User: A phenylalanine on a helix marks the site on this target, a bacterial antitoxin protein with a ribbon-helix-helix domain.

The target sequence is: MKIRIEADVLSGTAAEIMDQLRGRAFDPTEFPDTESYIWFLQNNVIRTTGLEFPLPEGDVEQQARFIFDRLSKIGALTILEG

The starting antibody Fv is: VH: EVQLVESGGGLVQPGGSLRLSCAASGFTVSDYHMHWVRQAPGKGLEWVGALQSEDTSLYNSNLKSRFTISRDTSKNTVYLQMNSLRAEDTAVYYCARFPVLSFLRSKDYWGQGTLVTVSS VL: DIQMTQSPSSLSASVGDRVTITCRASESISYYLSWYQQKPGKAPKLLIYNTNKLQSGVPSRFSGSGSGTDFTLTISSLQPEDFATYYCKQDYGLPLTFGQGTKVEIK

Predicted structure:
């Protein structure tokens, strides 16, 4: 999977890309694992857009992939390779 | 390249109505959250409202009953319908595309603005 | 709604001066704050996002700091092209709100 956010291109599995985003957080120590960052991201989307943004059941890879697909459809990032 | 071009501004009498247009190119308006921001002459910036994805909209509470944001996807255009206009609505009106998740993305896009003058 | 209050409303400065502008939120916005520059007749230009991240193409003399409710924009050495009005905007939640602006004028 490859995504673009501004000039930055991130590659890997969806879980790996989500973990790279977690490492770029303003305070990376706030998120002890990828799952905690996924919940932060969901809550942020709801608060800033008012959209319903339910996460699917599944592991971190499945949830991360779902989030990237949804974020691409609302213009938050661009998926270059699935 | 992303571009936003506002039009439809002009002189209107108090109590009148006006519809502003924001023609977009370089992206599909229905895929993004589109905003209107206004600036009265010599004053600061004021958020007017936004059309969220699909049909959800949010407005500055002071304007909610008089202003409506809509879009026409076939024309890739966003509209601001302004009713019951008052002198204090005199401003330059900007169309903007702001990032959905500003902490992941920074880039925003603004039009050049269109002037609305509400005067007798 | 989250109110944003800028200080000062205006200031006079000379080329080369260090300029500091503050922005206060009525409740915590964490780090979700942007700074804009606006020149007469132009749309606002994004300078800084997420409190302290420089937008591409913005000179390094611009910097931002703060968290929670108190935020600062600093211009380390004012240049002739920096005479403008500056606005903060919170990106924490809807409705989006701006500070009232700070006009930076030539002394």
């Amino acid at each position: 999977m490859k995504i673009r956010i501004e000039a930055d291109v991130l590659s890997g599995t969806a879980a790996e890309i989500m973990d790279q985003l977690r490492g770029r957080a303003f305070d990376p120590t706030e998120f002890p694992d990828t799952e905690s960052y996924i919940w932060f991201l969901q809550n942020n989307v709801i608060r800033t857009t008012g959209l319903e943004f339910p996460l699917p059941e599944g592991d971190v890879e499945q949830q991360a992939r779902f989030i990237f697909d949804r974020l691409s459809k609302i213009g938050a990032l661009t998926i270059l390779e699935g | 390249e992303v571009q936003l071009v506002e039009s439809g501004g002009g002189l209107v009498q108090p109590g009148g109505s006006l519809r502003l247009s924001c023609a977009a190119s370089g992206f599909t308006v229905s895929d993004y959250h589109m905003h209107w921001v206004r600036q009265a002459p010599g004053k600061g910036l004021e958020w007017v409202g936004a059309l969220q994805s699909e049909d959800t909209s949010l407005y500055n509470s002071n304007l909610k009953s008089r202003f409506t944001i809509s879009r026409d996807t076939s024309k890739n255009t966003v509209y601001l319908q302004m009713n019951s206009l008052r002198a204090e609505d005199t401003a330059v009106y900007y169309c903007a595309r702001f990032p959905v998740l500003s902490f992941l993305r920074s880039k925003d896009y603004w039009g050049q603005g269109t002037l609305v003058t509400v005067s007798s | 709604d989250i109110q944003m209050t800028q200080s000062p409303s205006s200031l006079s400065a000379s080329v080369g001066d260090r300029v500091t502008i503050t922005c206060r939120a009525s409740e915590s916005i964490s780090y979700y704050l942007s700074w804009y520059q606006q020149k007469p007749g132009k749309a606002p230009k994004l300078l800084i996002y997420n409190t302290n991240k420089l937008q591409s193409g913005v000179p390094s003399r611009f910097s931002g700091s703060g968290s929670g409710t108190d935020f600062t924009l600093t211009i380390s050495s004012l240049q002739p092209e920096d005479f403008a009005t500056y606005y903060c905007k919170q990106d924490y939640g809807l409705p989006l709100t701006f500070g009232q602006g700070t006009k930076v004028e030539i002394k």

Numbering is sequential along each chain. How do they meet?

Expert: Every structure and outcome here is a computed prediction, untested by experiment. In CDR-H3, heavy-chain Leu101 and Phe103 lie against target helices, the latter touching that phenylalanine, Phe40, while heavy-chain Arg105 pairs with target Glu6. CDR-L3 meets target Arg47 through Thr49. This design is the first baseline, meaning the best so far.

User: Classify the predicted effect of heavy-chain L101S with light-chain D91Q on binding.

Expert: Decreased. Heavy-chain Leu101 rests against target Asn44, Val45 and Leu71, whereas serine only hydrogen-bonds to Asn44. Light-chain position 91 grazes target Thr48 either way, so lost hydrophobic packing is the likelier cause.

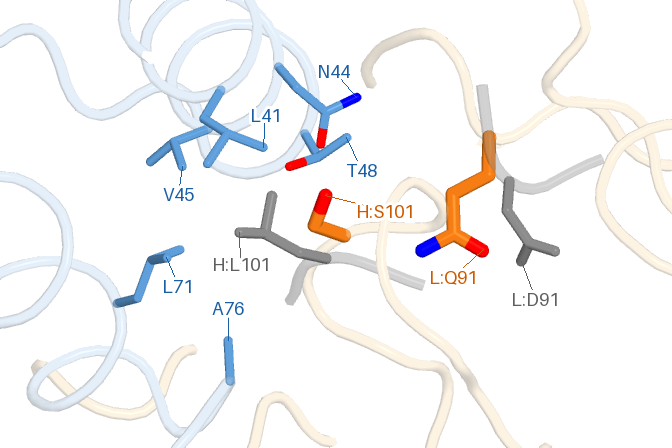
Heavy-chain L101S and light-chain D91Q near target Asn44, Val45 and Thr48, with old side chains gray, new ones orange and target residues blue. Throughout, dashed lines are the polar contacts of just the one model drawn; a bond that most other predictions lack is treated as absent in the text.

User: Does heavy-chain R105P with light-chain Y92L show enhanced predicted affinity?

Expert: No, diminished. Heavy-chain Arg105 forms a salt bridge with target Glu6, and light-chain Tyr92 lies against target Arg47. The variant cannot be placed reliably, so its contacts are unknown. Proline might distort CDR-H3, but that is conjecture.

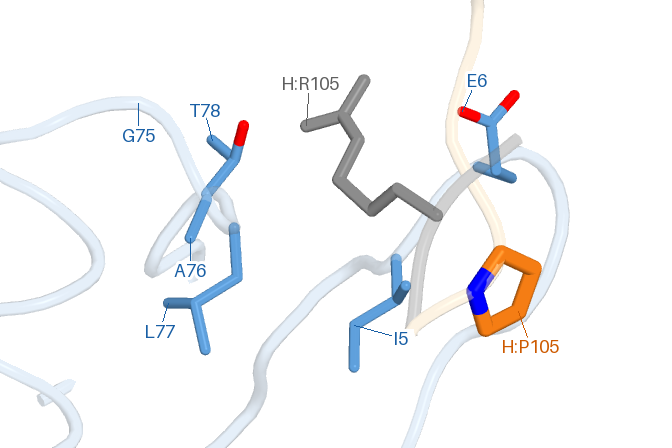
Heavy-chain R105P, laid onto the earlier design's pose, near target Glu6 and Ala76.

User: Is the variant with heavy-chain H33R and R105V predicted to bind more strongly?

Expert: No, it appears comparable, so the baseline stays. In CDR-H1, arginine trades packing against target Thr49 for a hydrogen bond to the Thr48 backbone. Valine gives up the salt bridge but contacts target Ile5 and Glu6. Gains and losses may cancel.

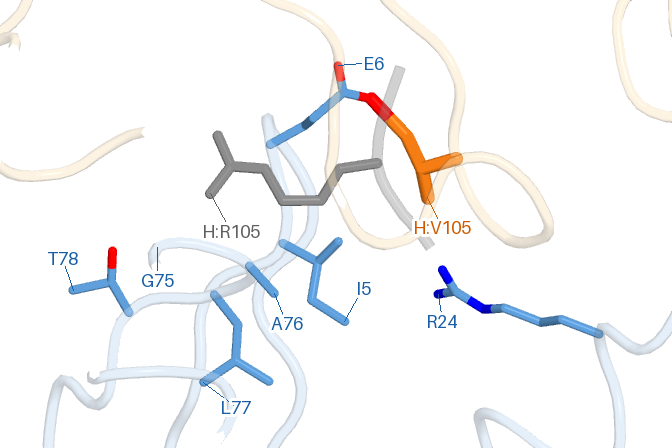
Heavy-chain R105V beside target Ile5 and Glu6.

User: Where does heavy-chain Q52N with R105S land relative to the baseline?

Expert: Above it in predicted binding, and both replacements carry forward. In CDR-H2, Gln52 only brushes target Thr49, while the shorter asparagine hydrogen-bonds to its backbone and meets Leu51. Heavy-chain Ser105 holds target Glu6 by a hydrogen bond in place of the salt bridge. Either replacement could supply the gain.

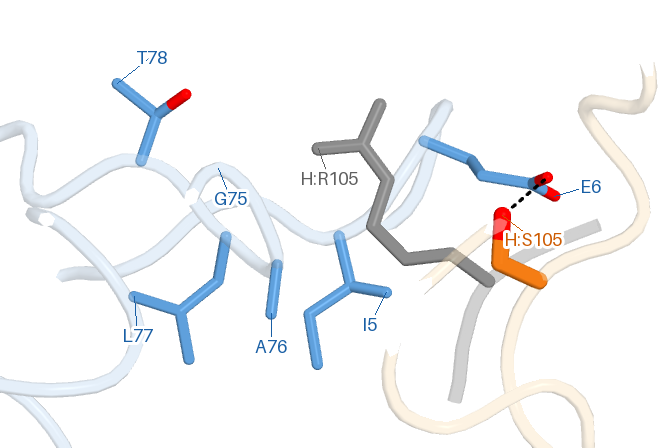
Heavy-chain R105S near target Ile5, Glu6 and Ala76.

User: How would you classify the effect of heavy-chain E54K with F103I?

Expert: Predicted binding is greatly decreased. Heavy-chain Glu54 pairs with target Arg70, and lysine breaks that bridge while bringing a like charge. Isoleucine hardly reaches target Phe40, Leu41 and Asn44, where the flat phenylalanine ring fits closely. Both losses plausibly matter.

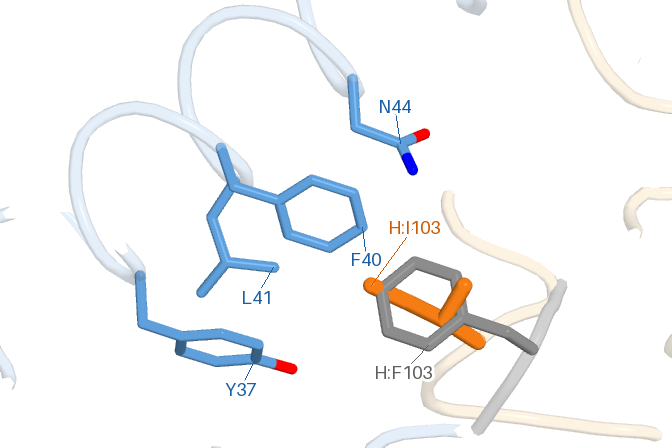
Heavy-chain F103I among target Tyr37, Phe40, Leu41 and Asn44.

User: Does heavy-chain D31K with light-chain Y32F show enhanced affinity?

Expert: Yes, computed affinity is enhanced, and both join the baseline. Heavy-chain Asp31 scarcely reaches target Lys73, Ile74 and Gly75, while lysine lies against all three, perhaps thanks to its long aliphatic stem. In CDR-L1, phenylalanine keeps tyrosine's contact with target Phe40 without the hydroxyl. This trial cannot divide the credit.

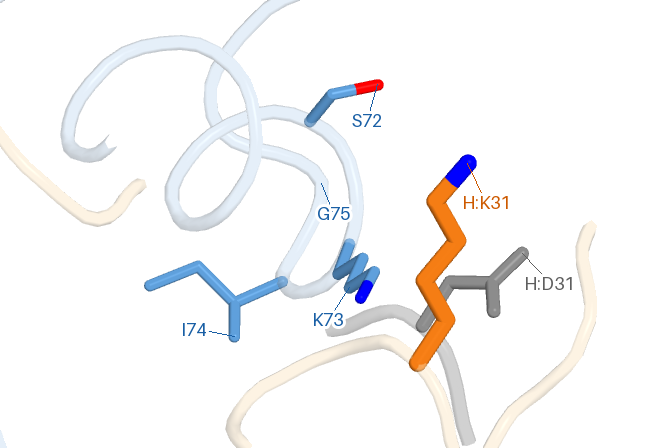
Heavy-chain D31K alongside target Lys73, Ile74 and Gly75.

User: Is heavy-chain H33Y with light-chain Y31M predicted to bind more strongly?

Expert: No, it appears to bind more weakly. Heavy-chain His33 touches target Thr49 and Leu51; tyrosine adds a hydrogen bond to the Thr49 backbone but leaves Leu51. Light-chain Met31 still meets target Phe26, though without an aromatic ring. Poorer packing at either place could outweigh the new bond.

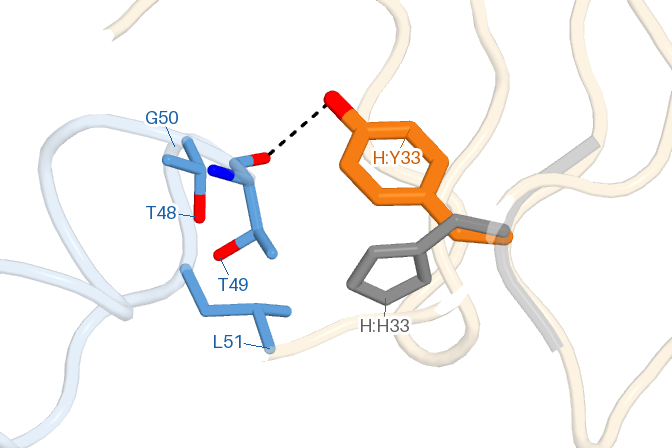
Heavy-chain H33Y near target Thr49 and Leu51.

User: Where does heavy-chain S53R with E54I land?

Expert: Far below the baseline in predicted binding. Serine makes little contact, whereas arginine hydrogen-bonds to the backbone of target Ser72 and Lys73. However, heavy-chain Lys31 loses target Lys73 and Ile74, possibly crowded out. Isoleucine keeps target Leu51 but cannot pair with Arg70. The added bonds apparently do not repay these losses.

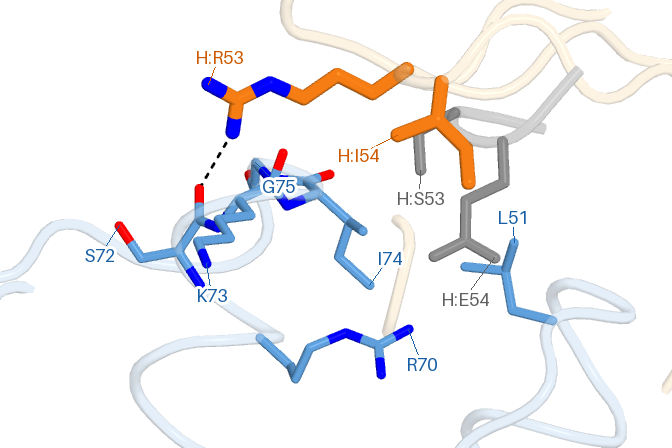
Heavy-chain S53R and E54I near target Leu51, Arg70 and Lys73.

User: Classify the effect of light-chain F32Y with L94I.

Expert: Modelled binding is decreased. The restored tyrosine still touches target Phe40. In CDR-L3, isoleucine keeps leucine's backbone hydrogen bond with target Arg47 and its contact with Thr48, but loses Thr49. Branching nearer the backbone may fit less well, although the returning hydroxyl could also contribute.

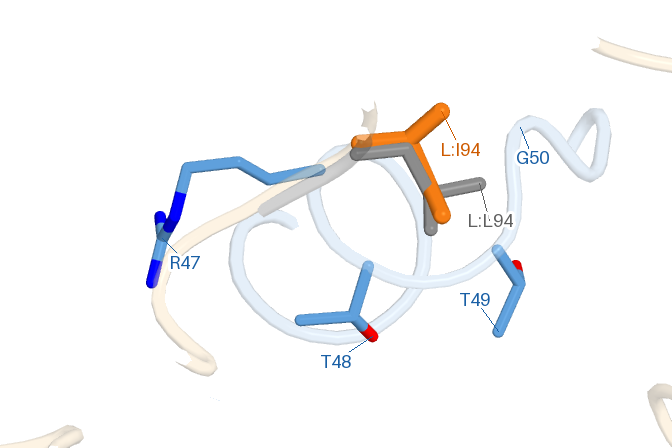
Light-chain L94I beside target Arg47, Thr48 and Thr49.

User: Does heavy-chain F103V with light-chain Y92L enhance affinity?

Expert: No, predicted affinity is sharply diminished. Light-chain Leu92 preserves tyrosine's contacts with target Arg47. Valine, however, loses the ring's packing against target Phe40, Leu41 and Asn44. That suggests hydrophobicity alone is insufficient here without size and shape to match.

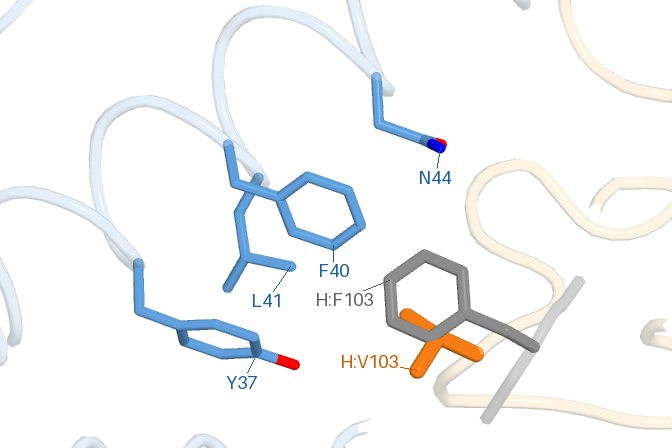
Heavy-chain F103V facing target Tyr37, Phe40 and Leu41.

User: Is heavy-chain N52K with light-chain L94N expected to bind more strongly?

Expert: No, it is expected to bind far more weakly. Lysine retains the hydrogen bond to the target Thr49 backbone but leaves Leu51, and the bridge from heavy-chain Glu54 to target Arg70 disappears. Light-chain Asn94 bonds to the target Thr48 backbone, surrendering leucine's packing and its backbone bond with Arg47. Polar contacts seem a poor substitute for that fit.

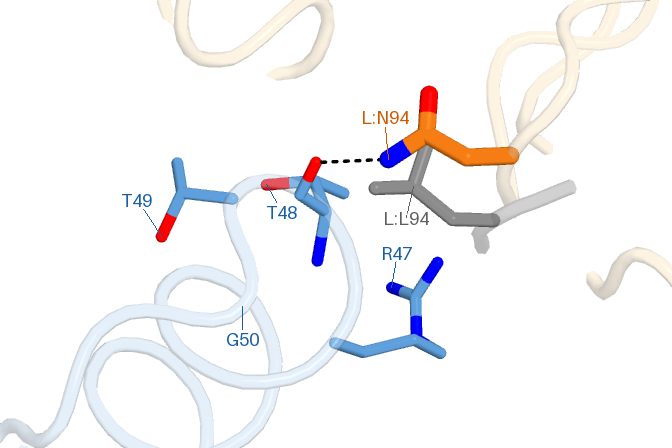
Light-chain L94N near target Arg47, Thr48 and Thr49.

User: Where does heavy-chain N52D with L101N fall relative to the baseline?

Expert: Far below it in computed binding. Aspartate lacks the amide that lets asparagine donate a hydrogen bond, and the link to the target Thr49 backbone goes. Heavy-chain Asn101 only skims target Leu41, Asn44, Val45 and Leu71, where leucine nestles. This largely hydrophobic patch probably suits a polar side chain poorly, as with serine earlier.

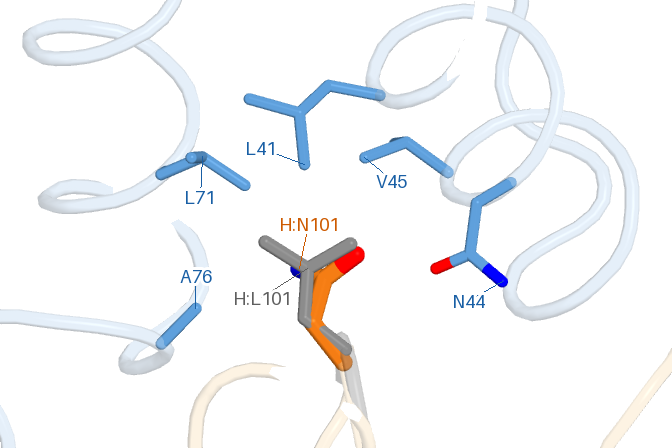
Heavy-chain L101N among target Leu41, Val45 and Leu71.

User: Classify the effect of heavy-chain S53K and F103N with light-chain N50D.

Expert: Predicted binding is greatly decreased. Heavy-chain Asn103 hydrogen-bonds to target Tyr37 but forfeits the ring's packing, a likely major cost. Heavy-chain Lys53 gains target Lys73 and Ile74 as heavy-chain Lys31 loses them. Light-chain position 50, in CDR-L2, stays at the fringe of target Phe26.

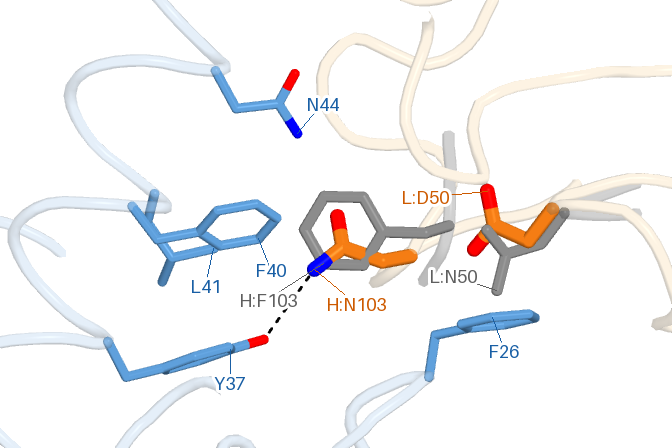
Heavy-chain F103N and light-chain N50D with target Phe26, Tyr37 and Phe40.

User: Does heavy-chain E54D with F103Y show enhanced affinity?

Expert: No, modelled affinity is diminished. Aspartate keeps the charge but loses the bridge to target Arg70, presumably because it is shorter. Tyrosine retains target Phe40 and hydrogen-bonds to Tyr37, yet loses Leu41 and Asn44. The drop is milder than in trials removing the ring, consistent with an aromatic preference.

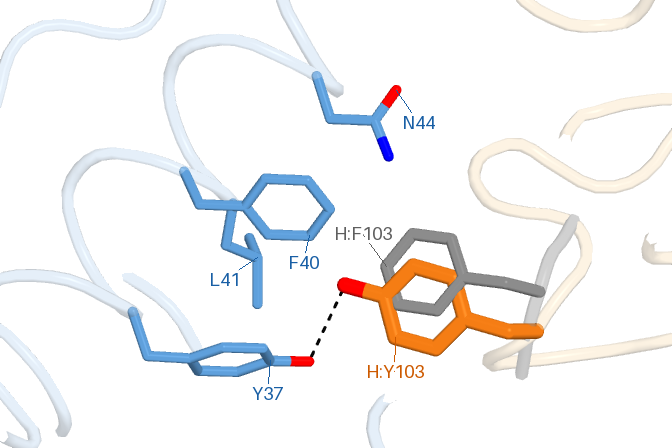
Heavy-chain F103Y beside target Tyr37 and Phe40.

User: Is heavy-chain Y32N with S105K predicted to bind more strongly?

Expert: No, it appears comparable, and neither is kept. Asparagine loses tyrosine's contact with target Gly75. Lysine trades serine's hydrogen bond to target Glu6 for bonds to the Gly75 and Ala76 backbone, while lying against Ile5 and Glu6. The changes may offset each other.

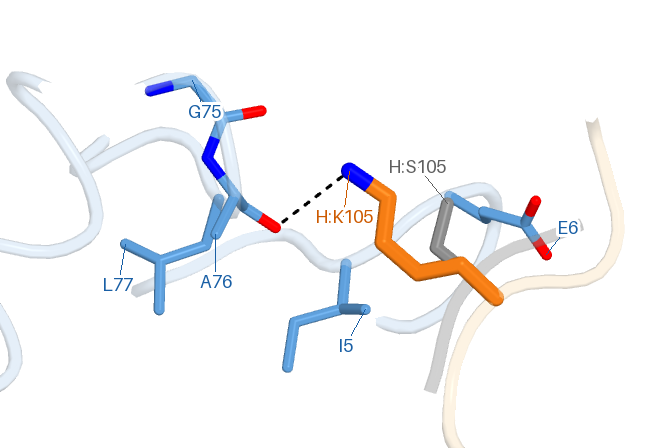
Heavy-chain S105K near target Glu6, Gly75 and Ala76.

User: Where does heavy-chain Y32D with V100R land?

Expert: Below the baseline in predicted binding. Aspartate abandons target Gly75 and finds no stable partner. Heavy-chain Val100 sits against target Thr49, Ile74 and Ala76; arginine loses Ala76 but adds hydrogen bonds to Thr48, Ile74 and Gly75. Losing the tyrosine or partly burying a charge may cost more than those bonds return.

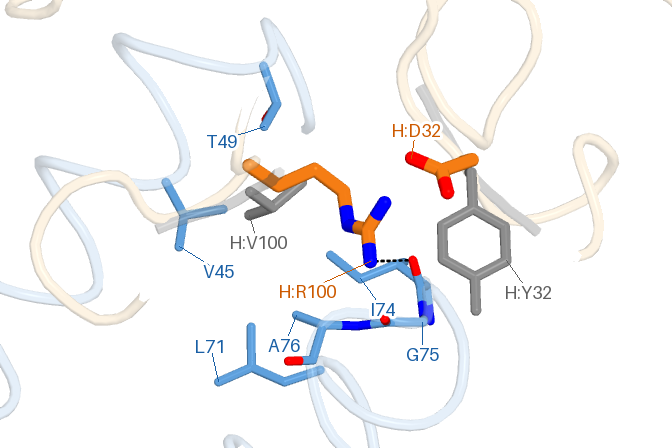
Heavy-chain V100R and Y32D near target Thr49, Ile74 and Gly75.

User: Classify the effect of heavy-chain H33I and K107R with light-chain L96F.

Expert: Predicted binding is increased, and all three carry forward. Isoleucine keeps target Thr49 while releasing Leu51. Arginine preserves lysine's contacts with target Glu6 and adds a salt bridge. Light-chain Phe96 reaches target Thr48, where leucine has no lasting contact. The added bridge and packing plausibly help, but no replacement is isolated.

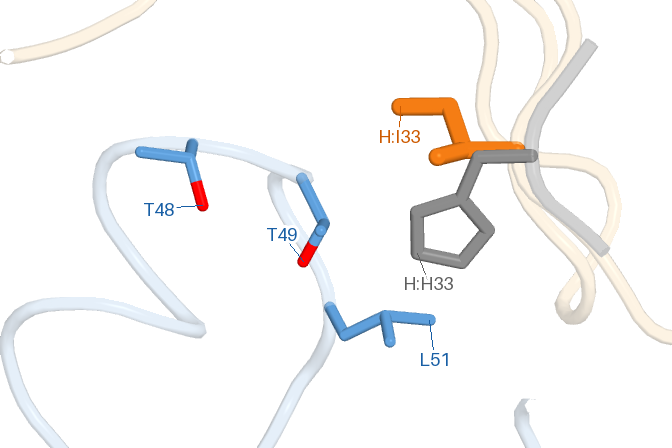
Heavy-chain H33I beside target Thr48, Thr49 and Leu51.

User: Does heavy-chain I33F with light-chain L94F show enhanced affinity?

Expert: No, computed affinity is diminished. Heavy-chain Phe33 still touches target Thr49, but light-chain Phe94 shifts its packing from target Thr48 and Thr49 to Arg47. Heavy-chain Arg107 also loses its bridge to target Glu6. The larger rings may disturb the fit.

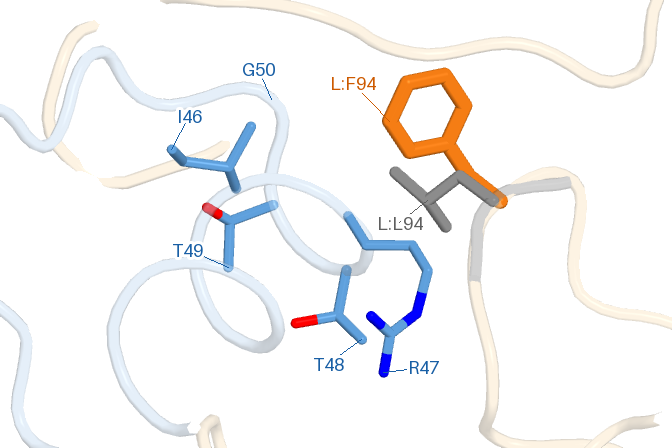
Light-chain L94F near target Arg47, Thr48 and Thr49.

User: Which design is best overall?

Expert: The one carrying heavy-chain D31K, H33I, Q52N, R105S and K107R with light-chain Y32F and L96F. Its predicted binding is far better than the starting design's, and its interface is modelled with confidence.

Its sequence is: VH: EVQLVESGGGLVQPGGSLRLSCAASGFTVSKYIMHWVRQAPGKGLEWVGALNSEDTSLYNSNLKSRFTISRDTSKNTVYLQMNSLRAEDTAVYYCARFPVLSFLSSRDYWGQGTLVTVSS VL: DIQMTQSPSSLSASVGDRVTITCRASESISYFLSWYQQKPGKAPKLLIYNTNKLQSGVPSRFSGSGSGTDFTLTISSLQPEDFATYYCKQDYGLPFTFGQGTKVEIK

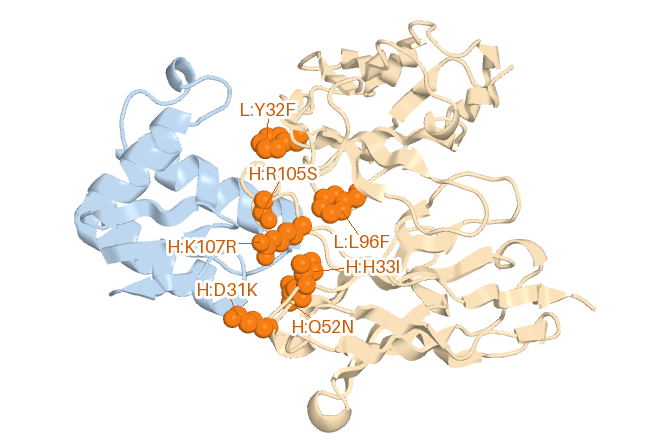
The whole final complex, with the target pale blue, the binder pale orange and side chains that differ from the start as orange spheres.

User: What does this target want from a binder?

Expert: The predictions favor a hydrophobic CDR-H3 core, with heavy-chain Leu101 against target Leu41, Val45 and Leu71, heavy-chain Phe103 against target Phe40 and Leu41, and a compact heavy-chain Val100 alongside.

Around it, they favor well-placed polar groups on the heavy chain: the Asn52 amide for the target Thr49 backbone, the long acidic Glu54 for target Arg70, and Arg107 for target Glu6. Heavy-chain position 105 seems more tolerant, with serine retained. Heavy-chain Lys31, Tyr32 and Ile33 and light-chain Phe32, Leu94 and Phe96 complete the packing.

Because replacements come in groups, individual preferences remain inferences. The predictions argue against polar residues at heavy-chain position 101, losing the ring at 103, proline at 105, long basic residues at 53, breaking the Glu54 bridge, or reshaping light-chain Leu94. Extra hydrogen bonds seldom appear to repay lost packing on this surface.